# Varying a nanobody against a DUF1364 protein

The target was a DUF1364 domain-containing protein from Pseudomonadota: MTDLRKLARGQPCQLRLPGICNHDNETTVLAHVKAGWCGSSKPPDICGIWMCSNCHDVFDGRRYSEYSRTELDAEALRALTQQLVWYVRHGVVRW

The starting nanobody, numbered sequentially along its chain: QVQLQESGGGLVQAGGSLRLSCAASGSIGILDWMGWYRQAPGKEREQVAGITDSGRIGYADSVKGRFTISRDNDTVYLQMNSLKPEDTAVYYCAADVFSPFSPLLFKSYWGQGTQVTVSS

Computed backbone of the complex, before any changes:
Amino acid sequence: MTDLRKLARGQPCQLRLPGICNHDNETTVLAHVKAGWCGSSKPPDICGIWMCSNCHDVFDGRRYSEYSRTELDAEALRALTQQLVWYVRHGVVRW
Amino acid sequence: QVQLQESGGGLVQAGGSLRLSCAASGSIGILDWMGWYRQAPGKEREQVAGITDSGRIGYADSVKGRFTISRDNDTVYLQMNSLKPEDTAVYYCAADVFSPFSPLLFKSYWGQGTQVTVSS
């Protein structure tokens, strides 16, 4: 079974928020996206985005920014689709 | 395969202005993101400003209202007004190319840096 959290190590941040992103691949983690997810349960790892520490803090609301939730979710959608393409091309997800 | 060439740095008194330029050259790729980072001695590198290929722009809070990023094809500019001594740093241009077939999803390219020194 492929460990999606380990695959995030060293990847460039996919959110890449202008004015926020640190472009430090060493800080990248798999950050879970809760869009459409209810309650306290955690989304599965396939619903995760490779985010640097700065973008992750803003996305999760730990750090203030002028980005609205709508803007953050739009960037998350883009990031998820780009990661899905990468997953298929590298044999992580069969298509 | 992409080279980034910065220019426009130098010494300026507080309250002054400088304009940084960064020209990309080399193998053609789509420059998905261009931006500016800075690093002062003993500090972590921070993004100052960025611009995406779709035109989304953002700034660090410390420079908002004073700095303006713009892009013309493969060249990115940073207009720096009302400069303060705390803006003293090496400024780096950066660019991202989407690389879905490579082990890294984006390939990032960095300039060599240009010194900006703001005296009081």

All structures, and all judgments of whether a change helped, hurt or preserved binding, were computed rather than measured.

## Trial 1: D32->Y, G58->P, L105->R

In the starting design, the first template, D32 (CDR1) formed a salt bridge with target R16, and G58 (CDR2) grazed target P18, G19 and Y67. L105 (CDR3) lay against target Q14, W50, Q82, Q83 and W86, its backbone hydrogen-bonded to target Q11.

The variant was predicted to bind far less tightly than the template. No reliable pose emerged. Putting a charge in leucine's partly aromatic niche was plausibly costly, though any of the changes could have been responsible.

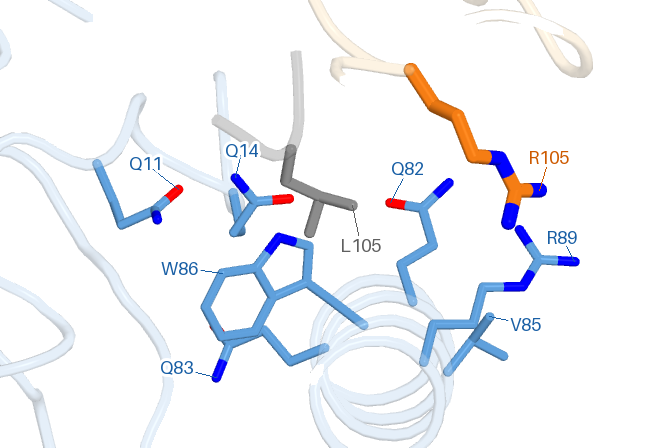
L105->R laid onto the earlier pose near target Q14, Q82 and W86, with the old side chain gray, the new one orange and target residues blue. Here and below, any dashes link polar atoms that lie close in one sampled model; a bond that most other predictions lack is treated as absent in the text.

## Trial 2: G58->F, P103->N

Binder G58 sat at the edge of target P18, G19 and Y67, while the backbone of P103 (CDR3) hydrogen-bonded to target Q11.

These changes were expected to weaken binding greatly. The complex could not be modelled with confidence. Phenylalanine may have lacked room, or losing proline may have loosened CDR3.

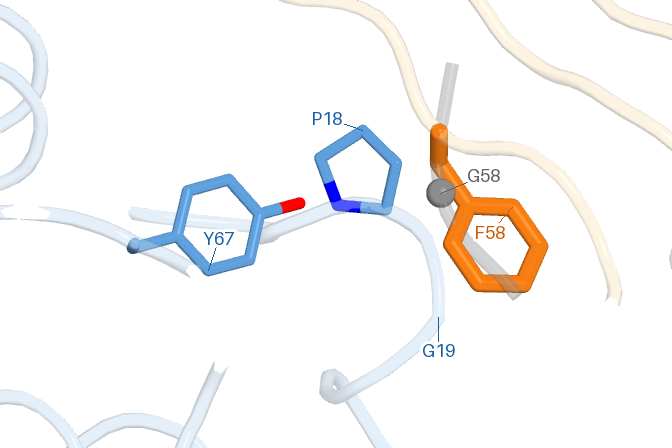
G58->F with target P18, G19 and Y67.

## Trial 3: D96->N, P103->L

D96 (CDR3) rested against target R16 and hydrogen-bonded to target H23. Binder P103 made its backbone bond to target Q11.

The predicted effect was much weaker binding, with no dependable pose. Asparagine keeps aspartate's shape but not its charge, which may have mattered beside an arginine, although the proline was lost too.

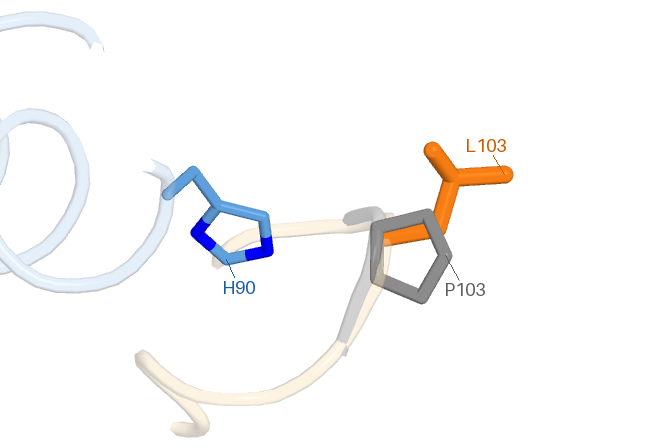
P103->L with target H90.

## Trial 4: P100->Y, S108->T

In CDR3, P100 leaned on target R89, and S108 only brushed target H23.

The thing to know about this pair is that it strengthened the predicted interaction, and it became the template. Y100 reached target Q82 and V85 as well as R89, and T108 settled against target H23, though binder P103 lost its bond to target Q11. The larger side chains probably covered more surface, but their contributions could not be separated.

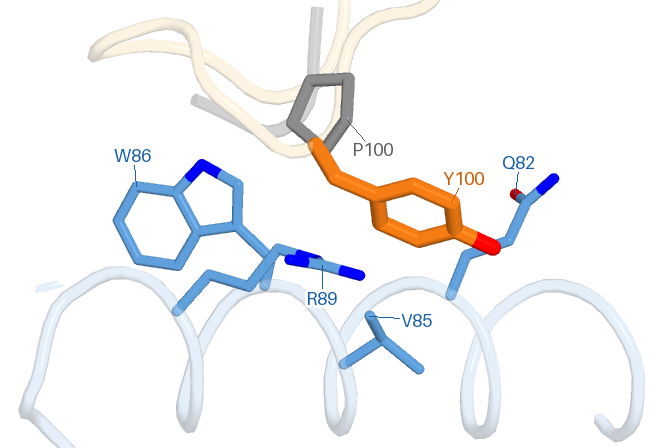
P100->Y with target Q82, V85, W86 and R89.

## Trial 5: Y59->F, Y100->R

Y59 (CDR2) skimmed target G19, and binder Y100 covered Q82, V85 and R89 on a target helix.

With these changes introduced, the prediction was far looser binding. F59 remained peripheral, while R100 found no lasting partner. Binder F98, F101 and S102 also lost contacts with that helix. Repulsion between R100 and target R89 may have pushed the loop away.

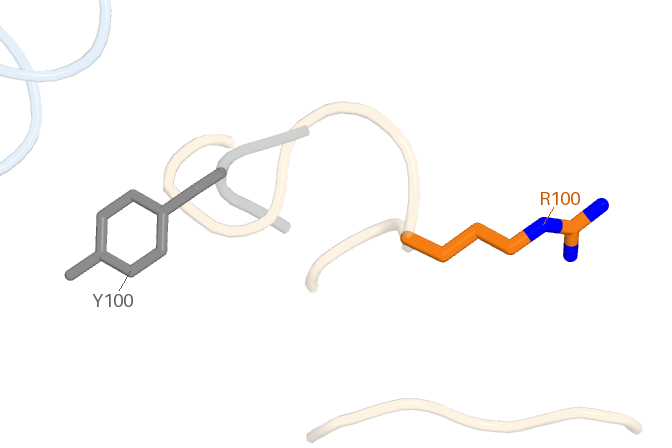
Y100->R, with the old binder laid onto the new pose and no target residue near enough to draw.

## Trial 6: Y59->G, S99->R

Binder Y59 had only slight contact with target G19, as did S99 (CDR3) with target W86.

This variant was predicted to bind much less tightly than the template, and had no credible pose. The faint original contacts did not explain this. Y59 may have supported the nanobody's own fold, or arginine may again have been unwelcome near the helix.

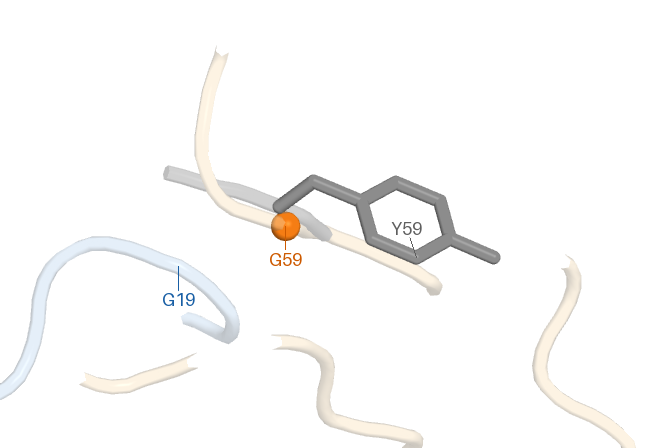
Y59->G with target G19.

## Trial 7: P103->R, T108->N

In this template, P103 lightly touched target Q11, W86 and H90, and T108 rested on target H23.

The pair was expected to weaken binding. R103 regained the backbone bond to target Q11, while N108 merely grazed target P12, H23 and N25. Losing threonine's packing or proline's rigidity may have outweighed the recovered bond.

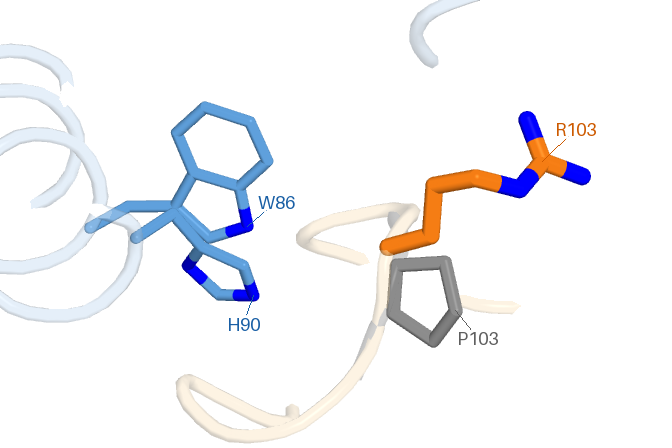
P103->R with target W86 and H90.

## Trial 8: G58->R, T108->Q

Binder G58 bordered target P18, G19 and Y67, and T108 sat against target H23.

The computed effect was far weaker binding, and no trustworthy pose was found. Proline, phenylalanine and arginine at binder position 58 had now all accompanied this result, suggesting little room there, although none was tried alone.

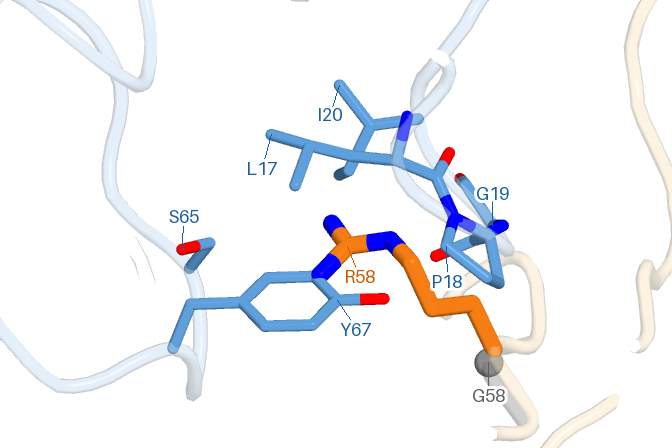
G58->R laid onto the earlier pose near target P18, G19, I20 and Y67.

## Trial 9: G50->L, S102->A

G50 (CDR2) made glancing contact with target P18 and G19. The backbone of S102 (CDR3) hydrogen-bonded to target W86 and H90.

The main point here was a greatly weakened predicted interaction, without a convincing pose. Alanine could in principle keep backbone bonds, so crowding of the target loop by leucine was a reasonable, unproven explanation.

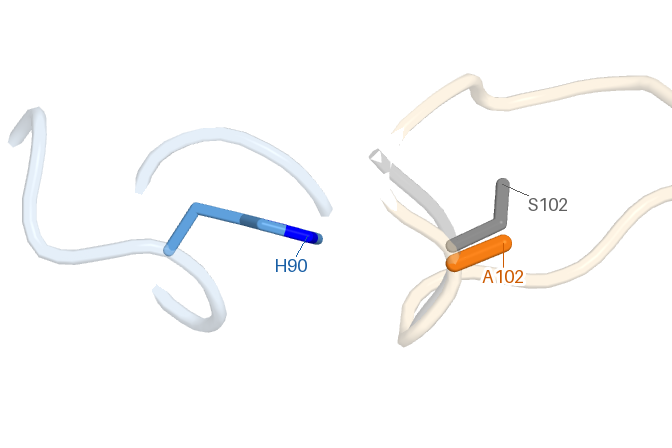
S102->A with target H90.

## Trial 10: T52->Y, R56->I

In CDR2, T52 and R56 both lay against target P18, and R56 formed salt bridges with target E71 and E75.

Introducing these changes was predicted to give much looser binding. Y52 hydrogen-bonded to the target backbone at L15, R16 and L17, and I56 lay against target Y67, E71 and E75. Despite further new bonds from binder D32 and Q47, W33 lost target H23, and Y37 lost its contacts with target C21 and N22. The new contacts apparently could not repay these losses and the missing R56 salt bridges.

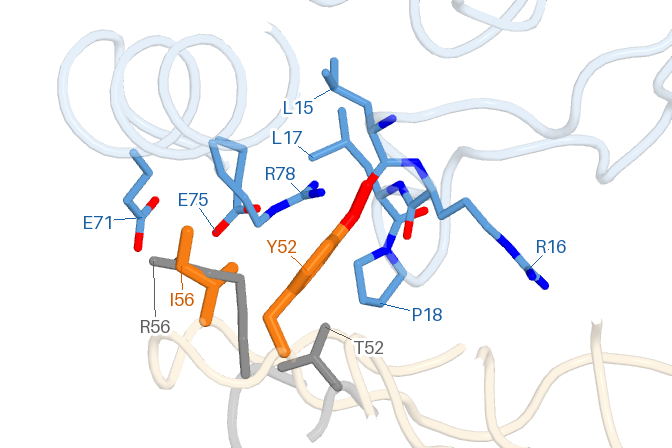
T52->Y and R56->I with target L15, R16, L17, P18, E71 and E75.

## Trial 11: G50->Q, D96->V, L104->R

Binder G50 brushed target P18 and G19. D96 now had a salt bridge to target R16 besides its bond to H23, and L104 (CDR3) lay over target Q11 and P12.

The variant was predicted to bind far less tightly than the template, with no reliable pose. Crowding at position 50, removal of the acid and replacement of a nonpolar contact were all possible causes.

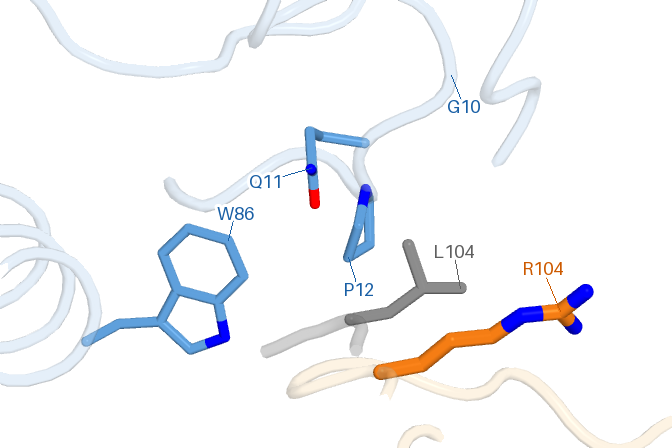
L104->R laid onto the earlier pose near target G10, Q11, P12 and W86.

## Trial 12: D32->I, F106->G

Binder D32 was salt-bridged to target R16, and F106 (CDR3) spread across target P12, Q14 and R16.

These changes were expected to improve binding, and the variant became the template. I32 lay along target R16, while G106 only grazed target P12. Binder W33 and D96 now pressed against R16 too, though D96 lost its salt bridge, and Y100 gained target W86. Removing the phenyl ring may have let neighboring residues settle closer, but neither change was isolated.

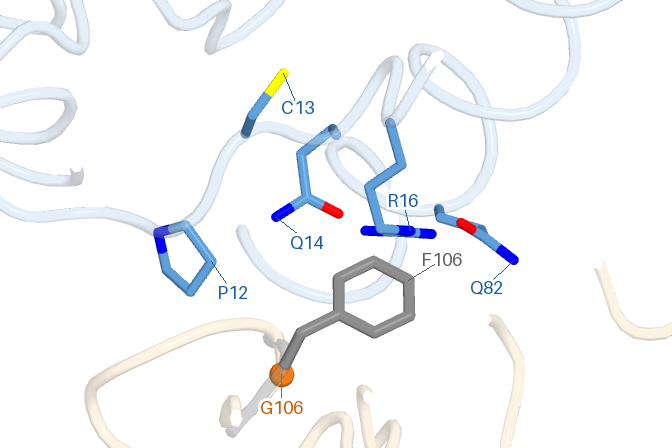
F106->G with target P12, Q14 and R16.

## Trial 13: I32->E, F101->G, G106->F

Binder I32 rested on target R16, F101 (CDR3) lay against target R89, and G106 just reached target P12.

The predicted effect was weaker binding. E32 formed a salt bridge with target R16 and a hydrogen bond with target Q82, and D96 recovered its salt bridge. F106 regained its old contacts, but G101 gave up target R89, and binder L105 lost its backbone bonds to target Q11 and Q14. The returning ring may have displaced its neighbor, adding to the cost of emptying position 101.

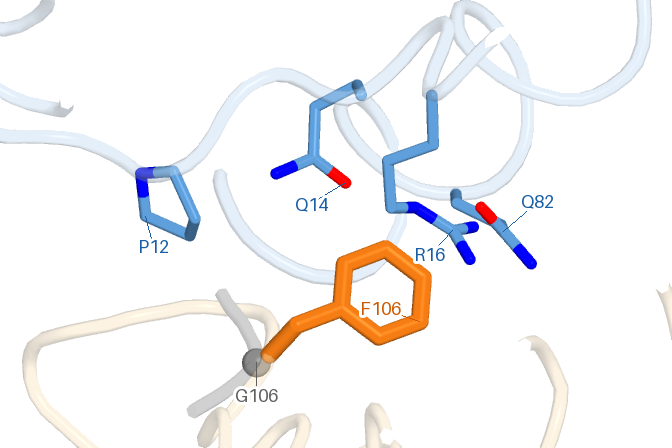
G106->F with target P12, Q14, R16 and Q82.

## Trial 14: I32->E, Y100->M, F101->D

Binder I32 contacted target R16, and F101 contacted target R89. Y100 covered target Q82, V85, W86 and R89, with a backbone bond to H90.

What mattered was that this set strengthened the predicted interaction, so it became the template. E32 lay along target R16, salt-bridged it and hydrogen-bonded to target Q82. M100 kept tyrosine's packing, though not the backbone bond. D101 paired with target R89, and D96 again paired with target R16. Matching both arginines with acids probably helped, although trial 13 showed that E32 did not guarantee a gain.

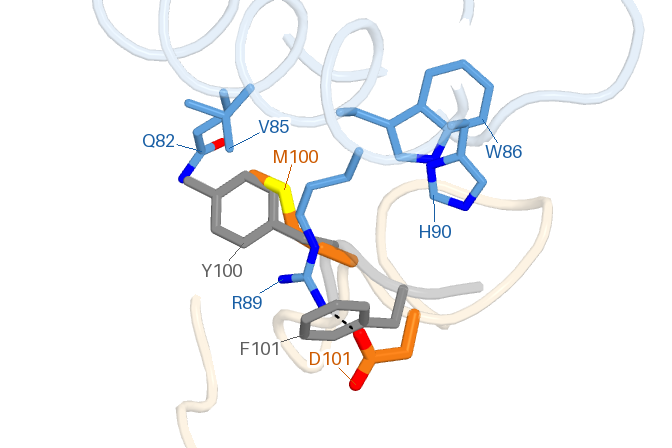
Y100->M and F101->D with target Q82, V85, W86, R89 and H90.

## Trial 15: D96->S, S102->E

Binder D96 nestled against target R16 and H23, with a salt bridge to the first and a hydrogen bond to the second. The S102 backbone bonded to target H90.

With these changes, the model predicted looser binding. S96 kept only the H23 bond, while the E102 backbone bonded to both target W86 and H90. The lost salt bridge and packing were the likelier cause, consistent with the earlier trials that removed D96.

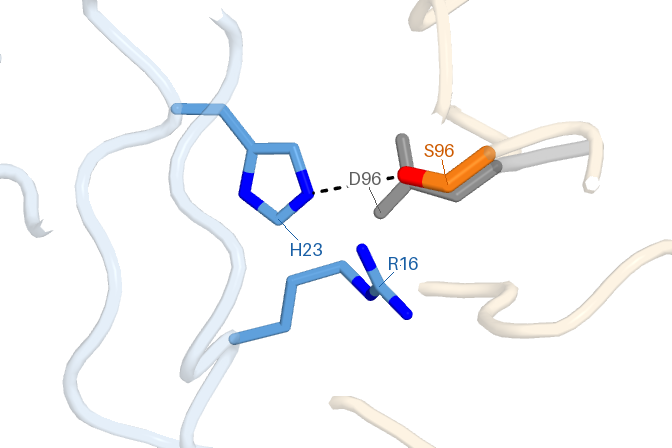
D96->S with target R16 and H23.

## Trial 16: L105->Y, G106->L

Binder L105 occupied the niche lined by target Q14, W50, Q82, Q83 and W86, with backbone bonds to Q11 and Q14. G106 skimmed target P12.

This variant was predicted to bind much less tightly than the template. Y105 left the niche for target H90, L106 lay against target R16, and L104 shifted onto target Q82 and V85. Binder E32 and W33 each lost some contact with R16. The added bulk probably forced CDR3 to rearrange.

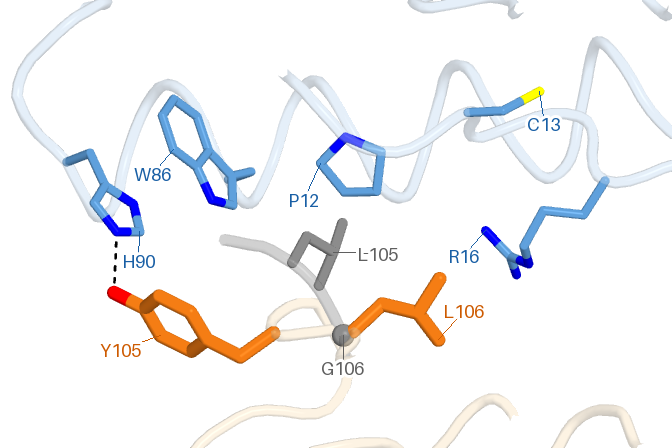
L105->Y and G106->L, with the old binder laid onto the new pose, near target P12, R16, W86 and H90.

## The final design

The best design came from trial 14 and carried D32->E, P100->M, F101->D, F106->G and S108->T relative to the start. It was predicted to bind far better than the start, with a confidently modelled interface.

Its sequence was: QVQLQESGGGLVQAGGSLRLSCAASGSIGILEWMGWYRQAPGKEREQVAGITDSGRIGYADSVKGRFTISRDNDTVYLQMNSLKPEDTAVYYCAADVFSMDSPLLGKTYWGQGTQVTVSS

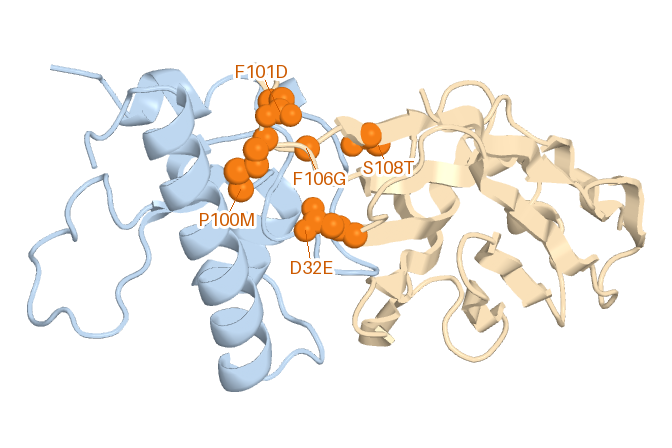
The whole final complex, with the target pale blue, the binder pale orange and side chains that differ from the start as orange spheres.

## What the target wants from a binder

The predictions favored complementary charges: binder acids at 32 and 96 for target R16, an acid at 101 for target R89, and binder R56 for target E71 and E75. Isoleucine also served at 32, so covering R16 may matter alongside pairing with it.

They also favored leucine at binder position 105, in the niche by target W50 and W86, and a sizeable uncharged residue, methionine or tyrosine, at 100 against the helix. Binder W33, Y37, Q47, T108 and W110 held the target loop from R16 to H23, while P103 and L104 met target Q11 and P12.

The predictions argued against enlarging the binder's glycines at 50, 58 and 106, removing D96 or P103, and adding arginine to CDR3. Because changes always came in groups, these preferences remain inferences about individual positions.